Interviewer: Which surface of the phage tail assembly protein from Acidovorax sp. HDW3 does this antibody Fv cover?

Designer: A patch of short helices, strands and loops, rich in arginine, with some acidic and hydrophobic side chains. All structures and binding outcomes here are computational estimates, and none has been measured.

Interviewer: Numbering runs sequentially along each chain, without an antibody scheme. The target is: MTEAPARARASVQLQEPIVRGAQRIETLAILRPRTADLRGLALTELLQMKADTVAAVLPRITEPSILRHEVDAMDPADLLACAVEVTGFLVPKAVTASQAE

The starting binder is: VH: DVQLQESGPSLVKPSQTLSLTCSVTGDIELAPAWSWIRKFPGNRLEYMGFVDRSGDASYNPSLKSRISITRDTSKNQYYLDLNSVTTEDTATYYCANLELEYWGQGTLVTVSA VL: DIVLTQSPATLSVTPGNSVSLSCRASQSSDYYMHWYQQKSHESPRLLIKYVDTLHSGIPSRFSGSGSGTDFTLSINSVETEDFGMYFCQQENSDLFTFGGGTKLEIK

Computed backbone of the complex, before any changes:
């Protein structure tokens, strides 16, 4: 069995580090979601950056993996930065390429 | 769906290291991080910790000096090492994803002289 | 650590009747409370996440309620397949903890 190829990712530098005991998380990698990561979530809510929906998906697609209660306590600007990266992964590349002209 | 299977010795002597493997098959993307949980005689459940895709781990503070959770991405396997075991470490050990949605069937480990 | 106290320890019920299982947290768990079922010789099965969100594939006779420190799992019209252990679990800290369980058995 071989490991799946590395997923595309974006980096978010947190203004307010997530503190987990003695550990501090200062940067999150946001992985391109796969369909299974979106299970139980409405795509329209995710595209609208609804906070609850973003908070539900982030534990599934972050490195280091963050916990739901940690997402809920994030600085709002950090949450927005994460949401921007998530929604950016949802836009079809053909659409973004045609808009470059 | 994803399937998890614990494996390792069923009997370990005191002071040795308990080493278990969690083998993951199926849709491995359903589980970006993997947890170990144990159930003691008497039905007490204890969360032990997790390791994520990048190899970063977080541990139960009561176990932090003795525990290591690691992964081998080429084999889709996750490992638990618990050092310096005593009879109090006798339990059924489970692996699960971080959200605790998908669990292995569990493996009983007895620590006995 | 957040200590979860489940009551009663054992609950005997005739199939068809409804029951409620209690979980009390030593400090607030907000809404980060989950419920699991475990039958003999099986692995835990997730029933409810975040107090009241039914997990996929779980029958609608299961429901949850509560907030803060007091949480309830309810089973409307218990069926014979529902007998077993029930555990609450919290994630409102960097350490997940479980309740001691309630055994649901046939009366």
């Amino acid at each position: 069995m071989t490991e799946a190829p590395a997923r595309a990712r974006a980096s978010v530098q947190l203004q307010e580090p997530i503190v987990r005991g003695a550990q501090r998380i200062e940067t999150l990698a946001i992985l391109r979601p796969r369909t299974a990561d979106l299970r139980g979530l409405a795509l329209t809510e995710l595209l609208q950056m609804k906070a609850d929906t973003v908070a539900a998906v982030l534990p599934r697609i972050t490195e280091p993996s963050i916990l739901r209660h940690e997402v809920d306590a994030m600085d709002p600007a950090d949450l927005l930065a994460c949401a921007v990266e998530v929604t950016g992964f949802l836009v079809p590349k053909a659409v973004t390429a045609s808009q470059a002209e | 769906d994803v399937q998890l299977q614990e494996s390792g010795p069923s009997l370990v002597k005191p002071s040795q290291t308990l080493s278990l493997t969690c083998s993951v098959t199926g849709d491995i993307e359903l589980a970006p991080a993997w947890s170990w949980i144990r159930k003691f005689p008497g039905n007490r459940l204890e969360y032990m910790g997790f390791v994520d895709r990048s190899g970063d781990a977080s541990y139960n503070p009561s176990l932090k000096s003795r525990i290591s959770i690691t992964r081998d991405t080429s084999k889709n396997q996750y490992y638990l090492d618990l050092n310096s075991v005593t009879t109090e470490d006798t339990a059924t050990y489970y692996c699960a994803n971080l959200e605790l949605e998908y669990w292995g069937q569990g493996t009983l480990v007895t620590v006995s002289a | 650590d957040i200590v979860l106290t489940q009551s009663p320890a054992t609950l005997s019920v005739t199939p068809g009747n409804s029951v409620s299982l209690s979980c009390r947290a030593s400090q607030s768990s907000d809404y980060y409370m989950h419920w699991y079922q475990q039958k003999s010789h099986e692995s835990p099965r997730l029933l409810i996440k975040y107090v009241d969100t039914l997990h996929s594939g779980i029958p609608s006779r299961f429901s949850g309620s509560g907030s803060g420190t007091d949480f309830t799992l309810s089973i409307n019209s218990v069926e014979t397949e529902d007998f077993g252990m029930y555990f609450c679990q919290q994630e409102n800290s960097d350490l997940f903890t479980f309740g001691g369980g309630t055994k649901l058995e046939i009366k």

With phenylalanine in place of heavy Leu30, is predicted binding stronger or weaker?

Designer: About equal. In CDR-H1, leucine rests against target Ala36, while phenylalanine finds no lasting partner. That small contact seems dispensable.

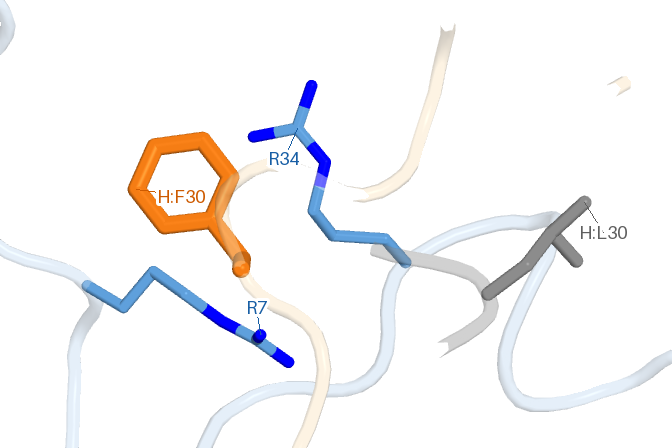
Phenylalanine in place of heavy Leu30, overlaid near target Arg7 and Arg34, with the old side chain gray, the new orange and the target blue. Each close-up shows one of several predicted models, with close polar atoms joined by dashes; the text goes by what most predictions agree on, which may be fewer bonds.

Interviewer: Do histidine in place of heavy Asp52, aspartate in place of heavy Arg53 and proline in place of light Phe96 reduce the hold?

Designer: Yes, the predicted hold drops sharply, with no reliable pose. In CDR-H2, Asp52 normally hydrogen-bonds to the target's Ser65 backbone and Arg53 lies against target Leu31 and Glu63, while light Phe96 meets target Leu67. Any of these substitutions could be responsible.

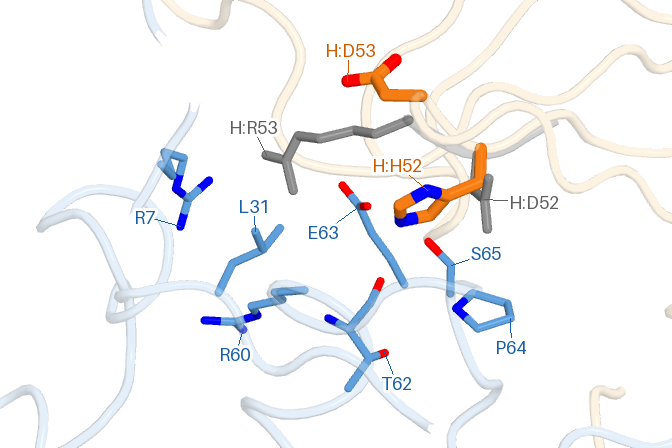
Histidine in place of heavy Asp52 and aspartate in place of heavy Arg53, overlaid near target Glu63, Pro64 and Ser65.

Interviewer: Is a design with phenylalanine in place of heavy Asn97, tryptophan in place of light Tyr50 and arginine in place of light Asn92 neutral?

Designer: Yes, it's predicted to be neutral. Phe97 loses a faint contact with target Arg39, and Trp50 only grazes target Arg68, where tyrosine packs. The Arg92 backbone bonds to target His69, so gains and losses may cancel.

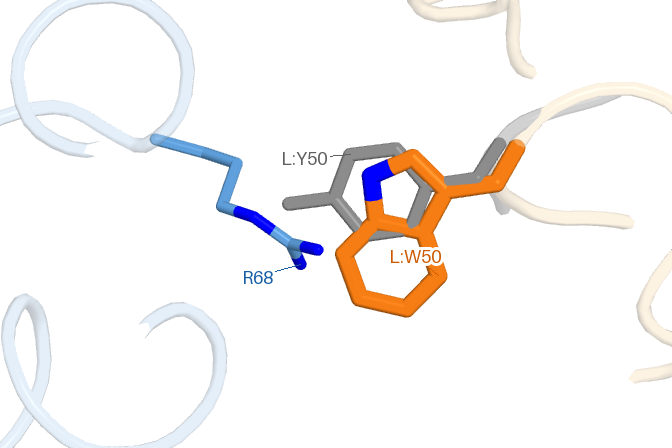
Tryptophan in place of light Tyr50, beside target Arg68.

Interviewer: Would threonine in place of heavy Asp56 raise or lower binding?

Designer: Raise it, the predictions say, making this the running best. Both side chains brush target Pro64, but threonine also reaches target Gln23, and heavy Asp52 now packs against target Ser65. A neutral side chain may let CDR-H2 settle closer.

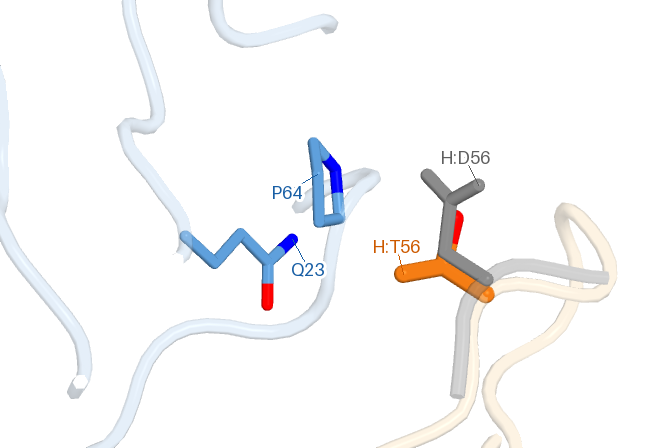
Threonine in place of heavy Asp56, near target Gln23 and Pro64.

Interviewer: How does tyrosine in place of light Glu91 change affinity?

Designer: Predicted affinity is about unchanged. In CDR-L3, glutamate skims target Arg68 and His69, whereas tyrosine packs against His69. Heavy Glu29 and Glu99 lose salt bridges to target Arg34 and Arg60, perhaps offsetting that.

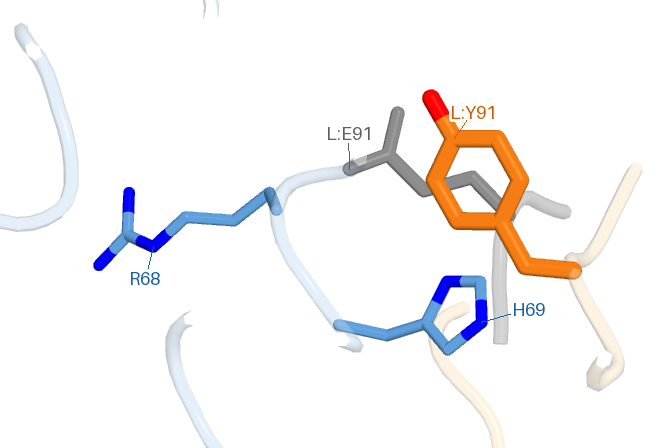
Tyrosine in place of light Glu91, near target Arg68 and His69.

Interviewer: With alanine in place of heavy Pro32, threonine in place of heavy Ala57 and glycine in place of light Asn92, is binding stronger or weaker?

Designer: Stronger in the model, so all three carry forward. Ala32 nestles against target Arg60, which proline only grazes in the preceding design. Position 57 gains a bond from its backbone to target Gln23, while Gly92, like asparagine, just brushes target His69. The credit can't be divided.

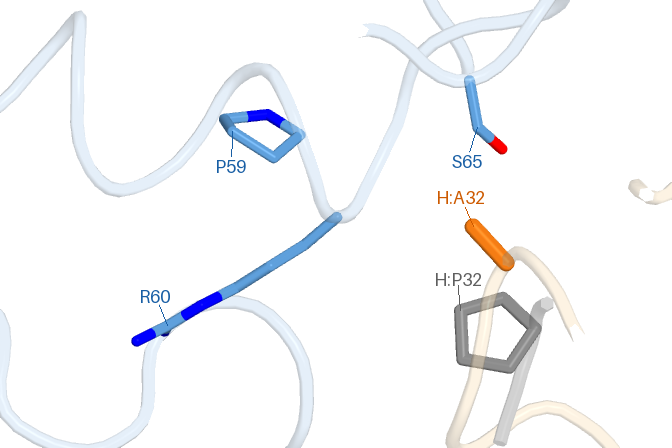
Alanine in place of heavy Pro32, near target Pro59, Arg60 and Ser65.

Interviewer: Does tyrosine in place of heavy Ser58 loosen the hold?

Designer: No, the predicted hold is much the same. The ring lies against target Arg20, which serine hardly reaches. Aromatic rings often suit arginine, but the contacts don't explain why this brings no gain.

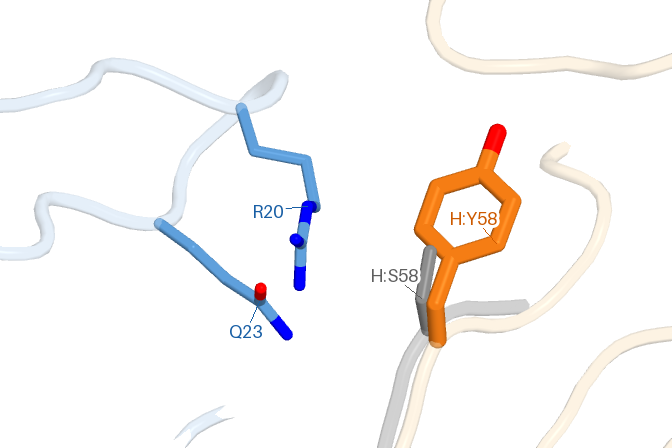
Tyrosine in place of heavy Ser58, near target Arg20 and Gln23.

Interviewer: Is combining leucine in place of heavy Ala33, serine in place of heavy Asp52 and glutamate in place of light Tyr32 neutral?

Designer: No, it's predicted to be highly detrimental, leaving no dependable pose. Tyr32, in CDR-L1, normally covers target Arg68, His69 and Asp72 and hydrogen-bonds to Asp72, which glutamate might repel. Ala33 and Asp52 both adjoin target Ser65, so crowding or a lost bond there could also matter.

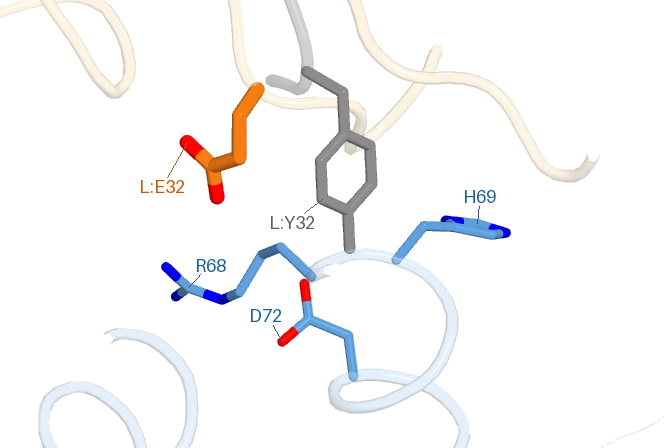
Glutamate in place of light Tyr32, near target Arg68, His69 and Asp72.

Interviewer: Would serine in place of light Glu91, threonine in place of light Ser93 and tyrosine in place of light Asp94 raise or lower binding?

Designer: They're expected to raise it, and this becomes the running best. The Ser91 backbone bonds to target His69, which position 93 still only brushes. Tyr94 lies across target Arg20 and Gly21, giving up aspartate's bond to His69 but removing a negative charge near target Glu70. Heavy Arg53 gains a salt bridge to target Asp37, while heavy Glu29 loses one to target Arg7. Less repulsion and more packing plausibly help together.

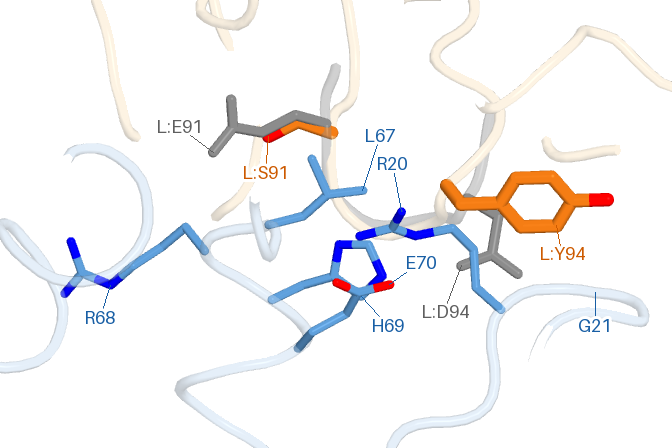
Tyrosine in place of light Asp94 and serine in place of light Glu91, near target Arg20, Gly21, His69 and Glu70.

Interviewer: How do lysine in place of heavy Ala32, asparagine in place of heavy Leu98 and histidine in place of light Tyr50 change affinity?

Designer: They lower predicted affinity. Lys32 keeps the contact with target Arg60 and pairs with target Asp37, but heavy Arg53 loses that partner. Polar Asn98, in CDR-H3, scarcely meets target Leu67, where leucine packs, and His50 leaves target Arg68. Heavy Glu101 and light Tyr31 also lose their links to target Arg39 and Asp72. One new salt bridge apparently can't compensate.

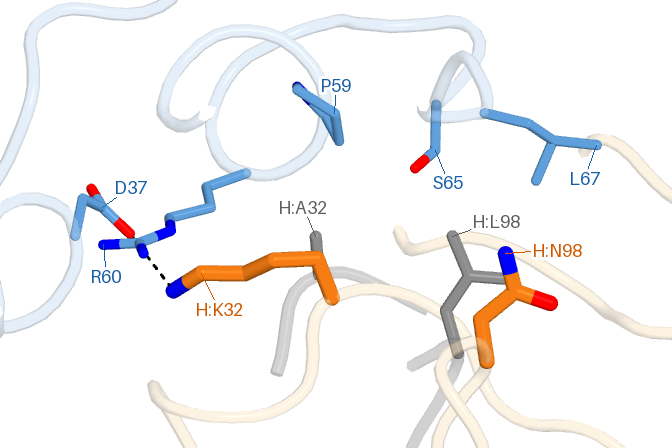
Lysine in place of heavy Ala32 and asparagine in place of heavy Leu98, near target Asp37, Arg60 and Leu67.

Interviewer: With aspartate in place of heavy Arg53, valine in place of light Ser91 and leucine in place of light Thr93, is binding stronger or weaker?

Designer: Far weaker by prediction, with no trustworthy pose. Although Arg53 sits near the target's positive Arg7, it bridges to Asp37, bonds to the Arg60 backbone and packs against Leu31 and Glu63. Aspartate would face two acids there. Both designs containing it fare badly, but neither isolates it, and here the light substitutions beside target His69 may contribute.

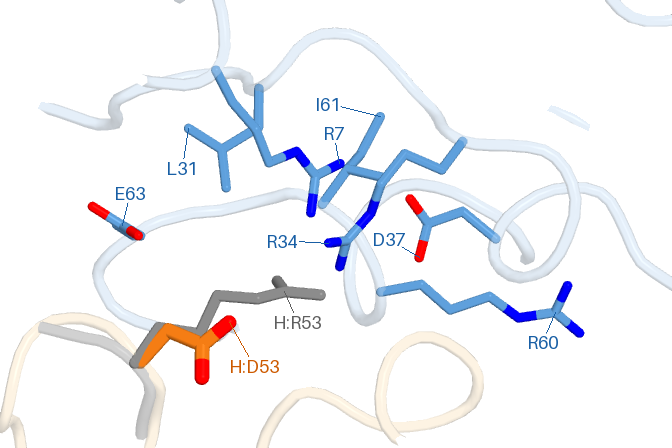
Aspartate in place of heavy Arg53, overlaid near target Arg7, Asp37, Arg60 and Glu63.

Interviewer: Does glycine in place of light Asp30 reduce the hold?

Designer: No, the modelled hold is essentially unaffected. Neither residue makes lasting contact with the target from this CDR-L1 position.

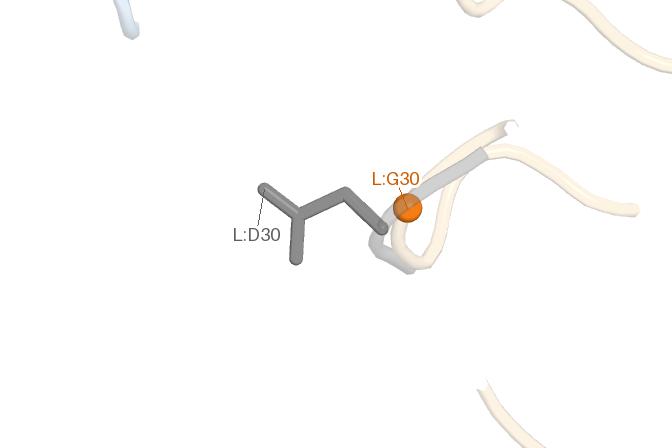
Glycine in place of light Asp30.

Interviewer: Is threonine in place of light Ser91 neutral?

Designer: Yes, as computed. The bond to target His69 persists, and since it comes from the binder's backbone, an extra methyl group presumably matters little.

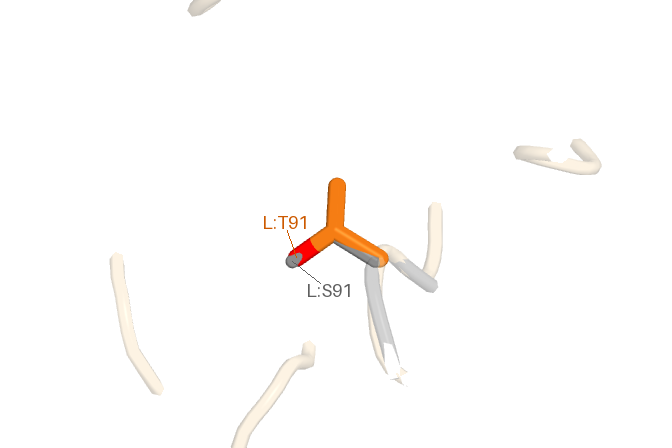
Threonine in place of light Ser91.

Interviewer: Would serine in place of light Tyr31 raise or lower binding?

Designer: Neither, according to the predictions. Serine loses tyrosine's hydrogen bond to target Asp72. Neighboring light Tyr32 also bonds to Asp72, which may be enough.

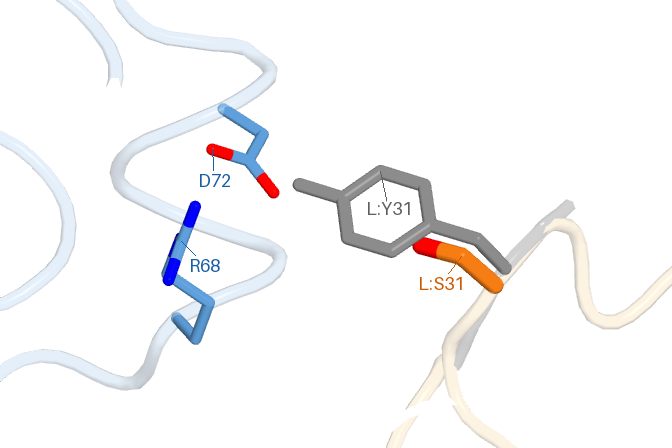
Serine in place of light Tyr31, near target Arg68 and Asp72.

Interviewer: How do tyrosine in place of light Gly92, isoleucine in place of light Tyr94 and isoleucine in place of light Phe96 change affinity?

Designer: Predicted affinity falls. Tyr92 merely skims target His69, as glycine does. Ile94 keeps target Arg20 but trades Gly21 for Leu67, while Ile96 loses a faint contact with Leu67. Heavy Ser54 also leaves target Glu63. The original rings may fit better, though no substitution is isolated.

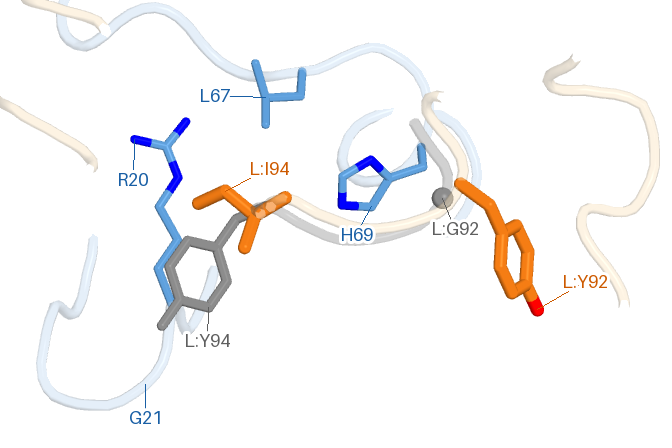
Isoleucine in place of light Tyr94 and tyrosine in place of light Gly92, near target Arg20, Gly21, Leu67 and His69.

Interviewer: Which design is best overall?

Designer: The one carrying heavy Ala32, Thr56 and Thr57 with light Ser91, Gly92, Thr93 and Tyr94. It's predicted to bind far better than the start, with a confidently modelled interface. Its sequence is: VH: DVQLQESGPSLVKPSQTLSLTCSVTGDIELAAAWSWIRKFPGNRLEYMGFVDRSGTTSYNPSLKSRISITRDTSKNQYYLDLNSVTTEDTATYYCANLELEYWGQGTLVTVSA VL: DIVLTQSPATLSVTPGNSVSLSCRASQSSDYYMHWYQQKSHESPRLLIKYVDTLHSGIPSRFSGSGSGTDFTLSINSVETEDFGMYFCQQSGTYLFTFGGGTKLEIK

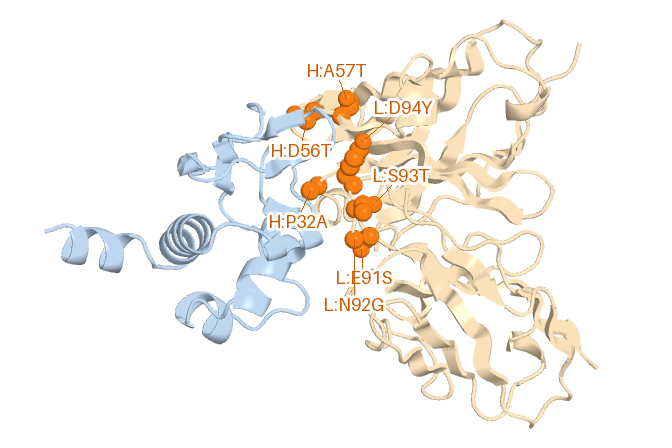
The final complex, with the target pale blue, the binder pale orange and side chains that differ from the start as orange spheres.

Interviewer: What does this target want from a binder?

Designer: On the heavy chain, the predictions favor Asp52 bonding to the target's Ser65 backbone, a long, positive Arg53 reaching target Asp37, small Ala32 against target Arg60 and neutral Thr56 by target Pro64. Hydrophobic Phe50 and Leu98 cover target Leu67, while acidic Glu29, Glu99 and Glu101 pair with target Arg34 and Arg39.

On the light chain, they favor tyrosines at 32 and 50 around the target helix bearing Arg68 and Asp72, Tyr94 over target Arg20 and Gly21, and serine or threonine at 91 beside target His69.

They argue against acids at heavy 53 or light 32, replacing heavy Asp52, a polar heavy 98 and removing the CDR-L3 rings, though all that evidence comes from combined substitutions. Extra bulk at heavy 30 or 58 brings no predicted gain.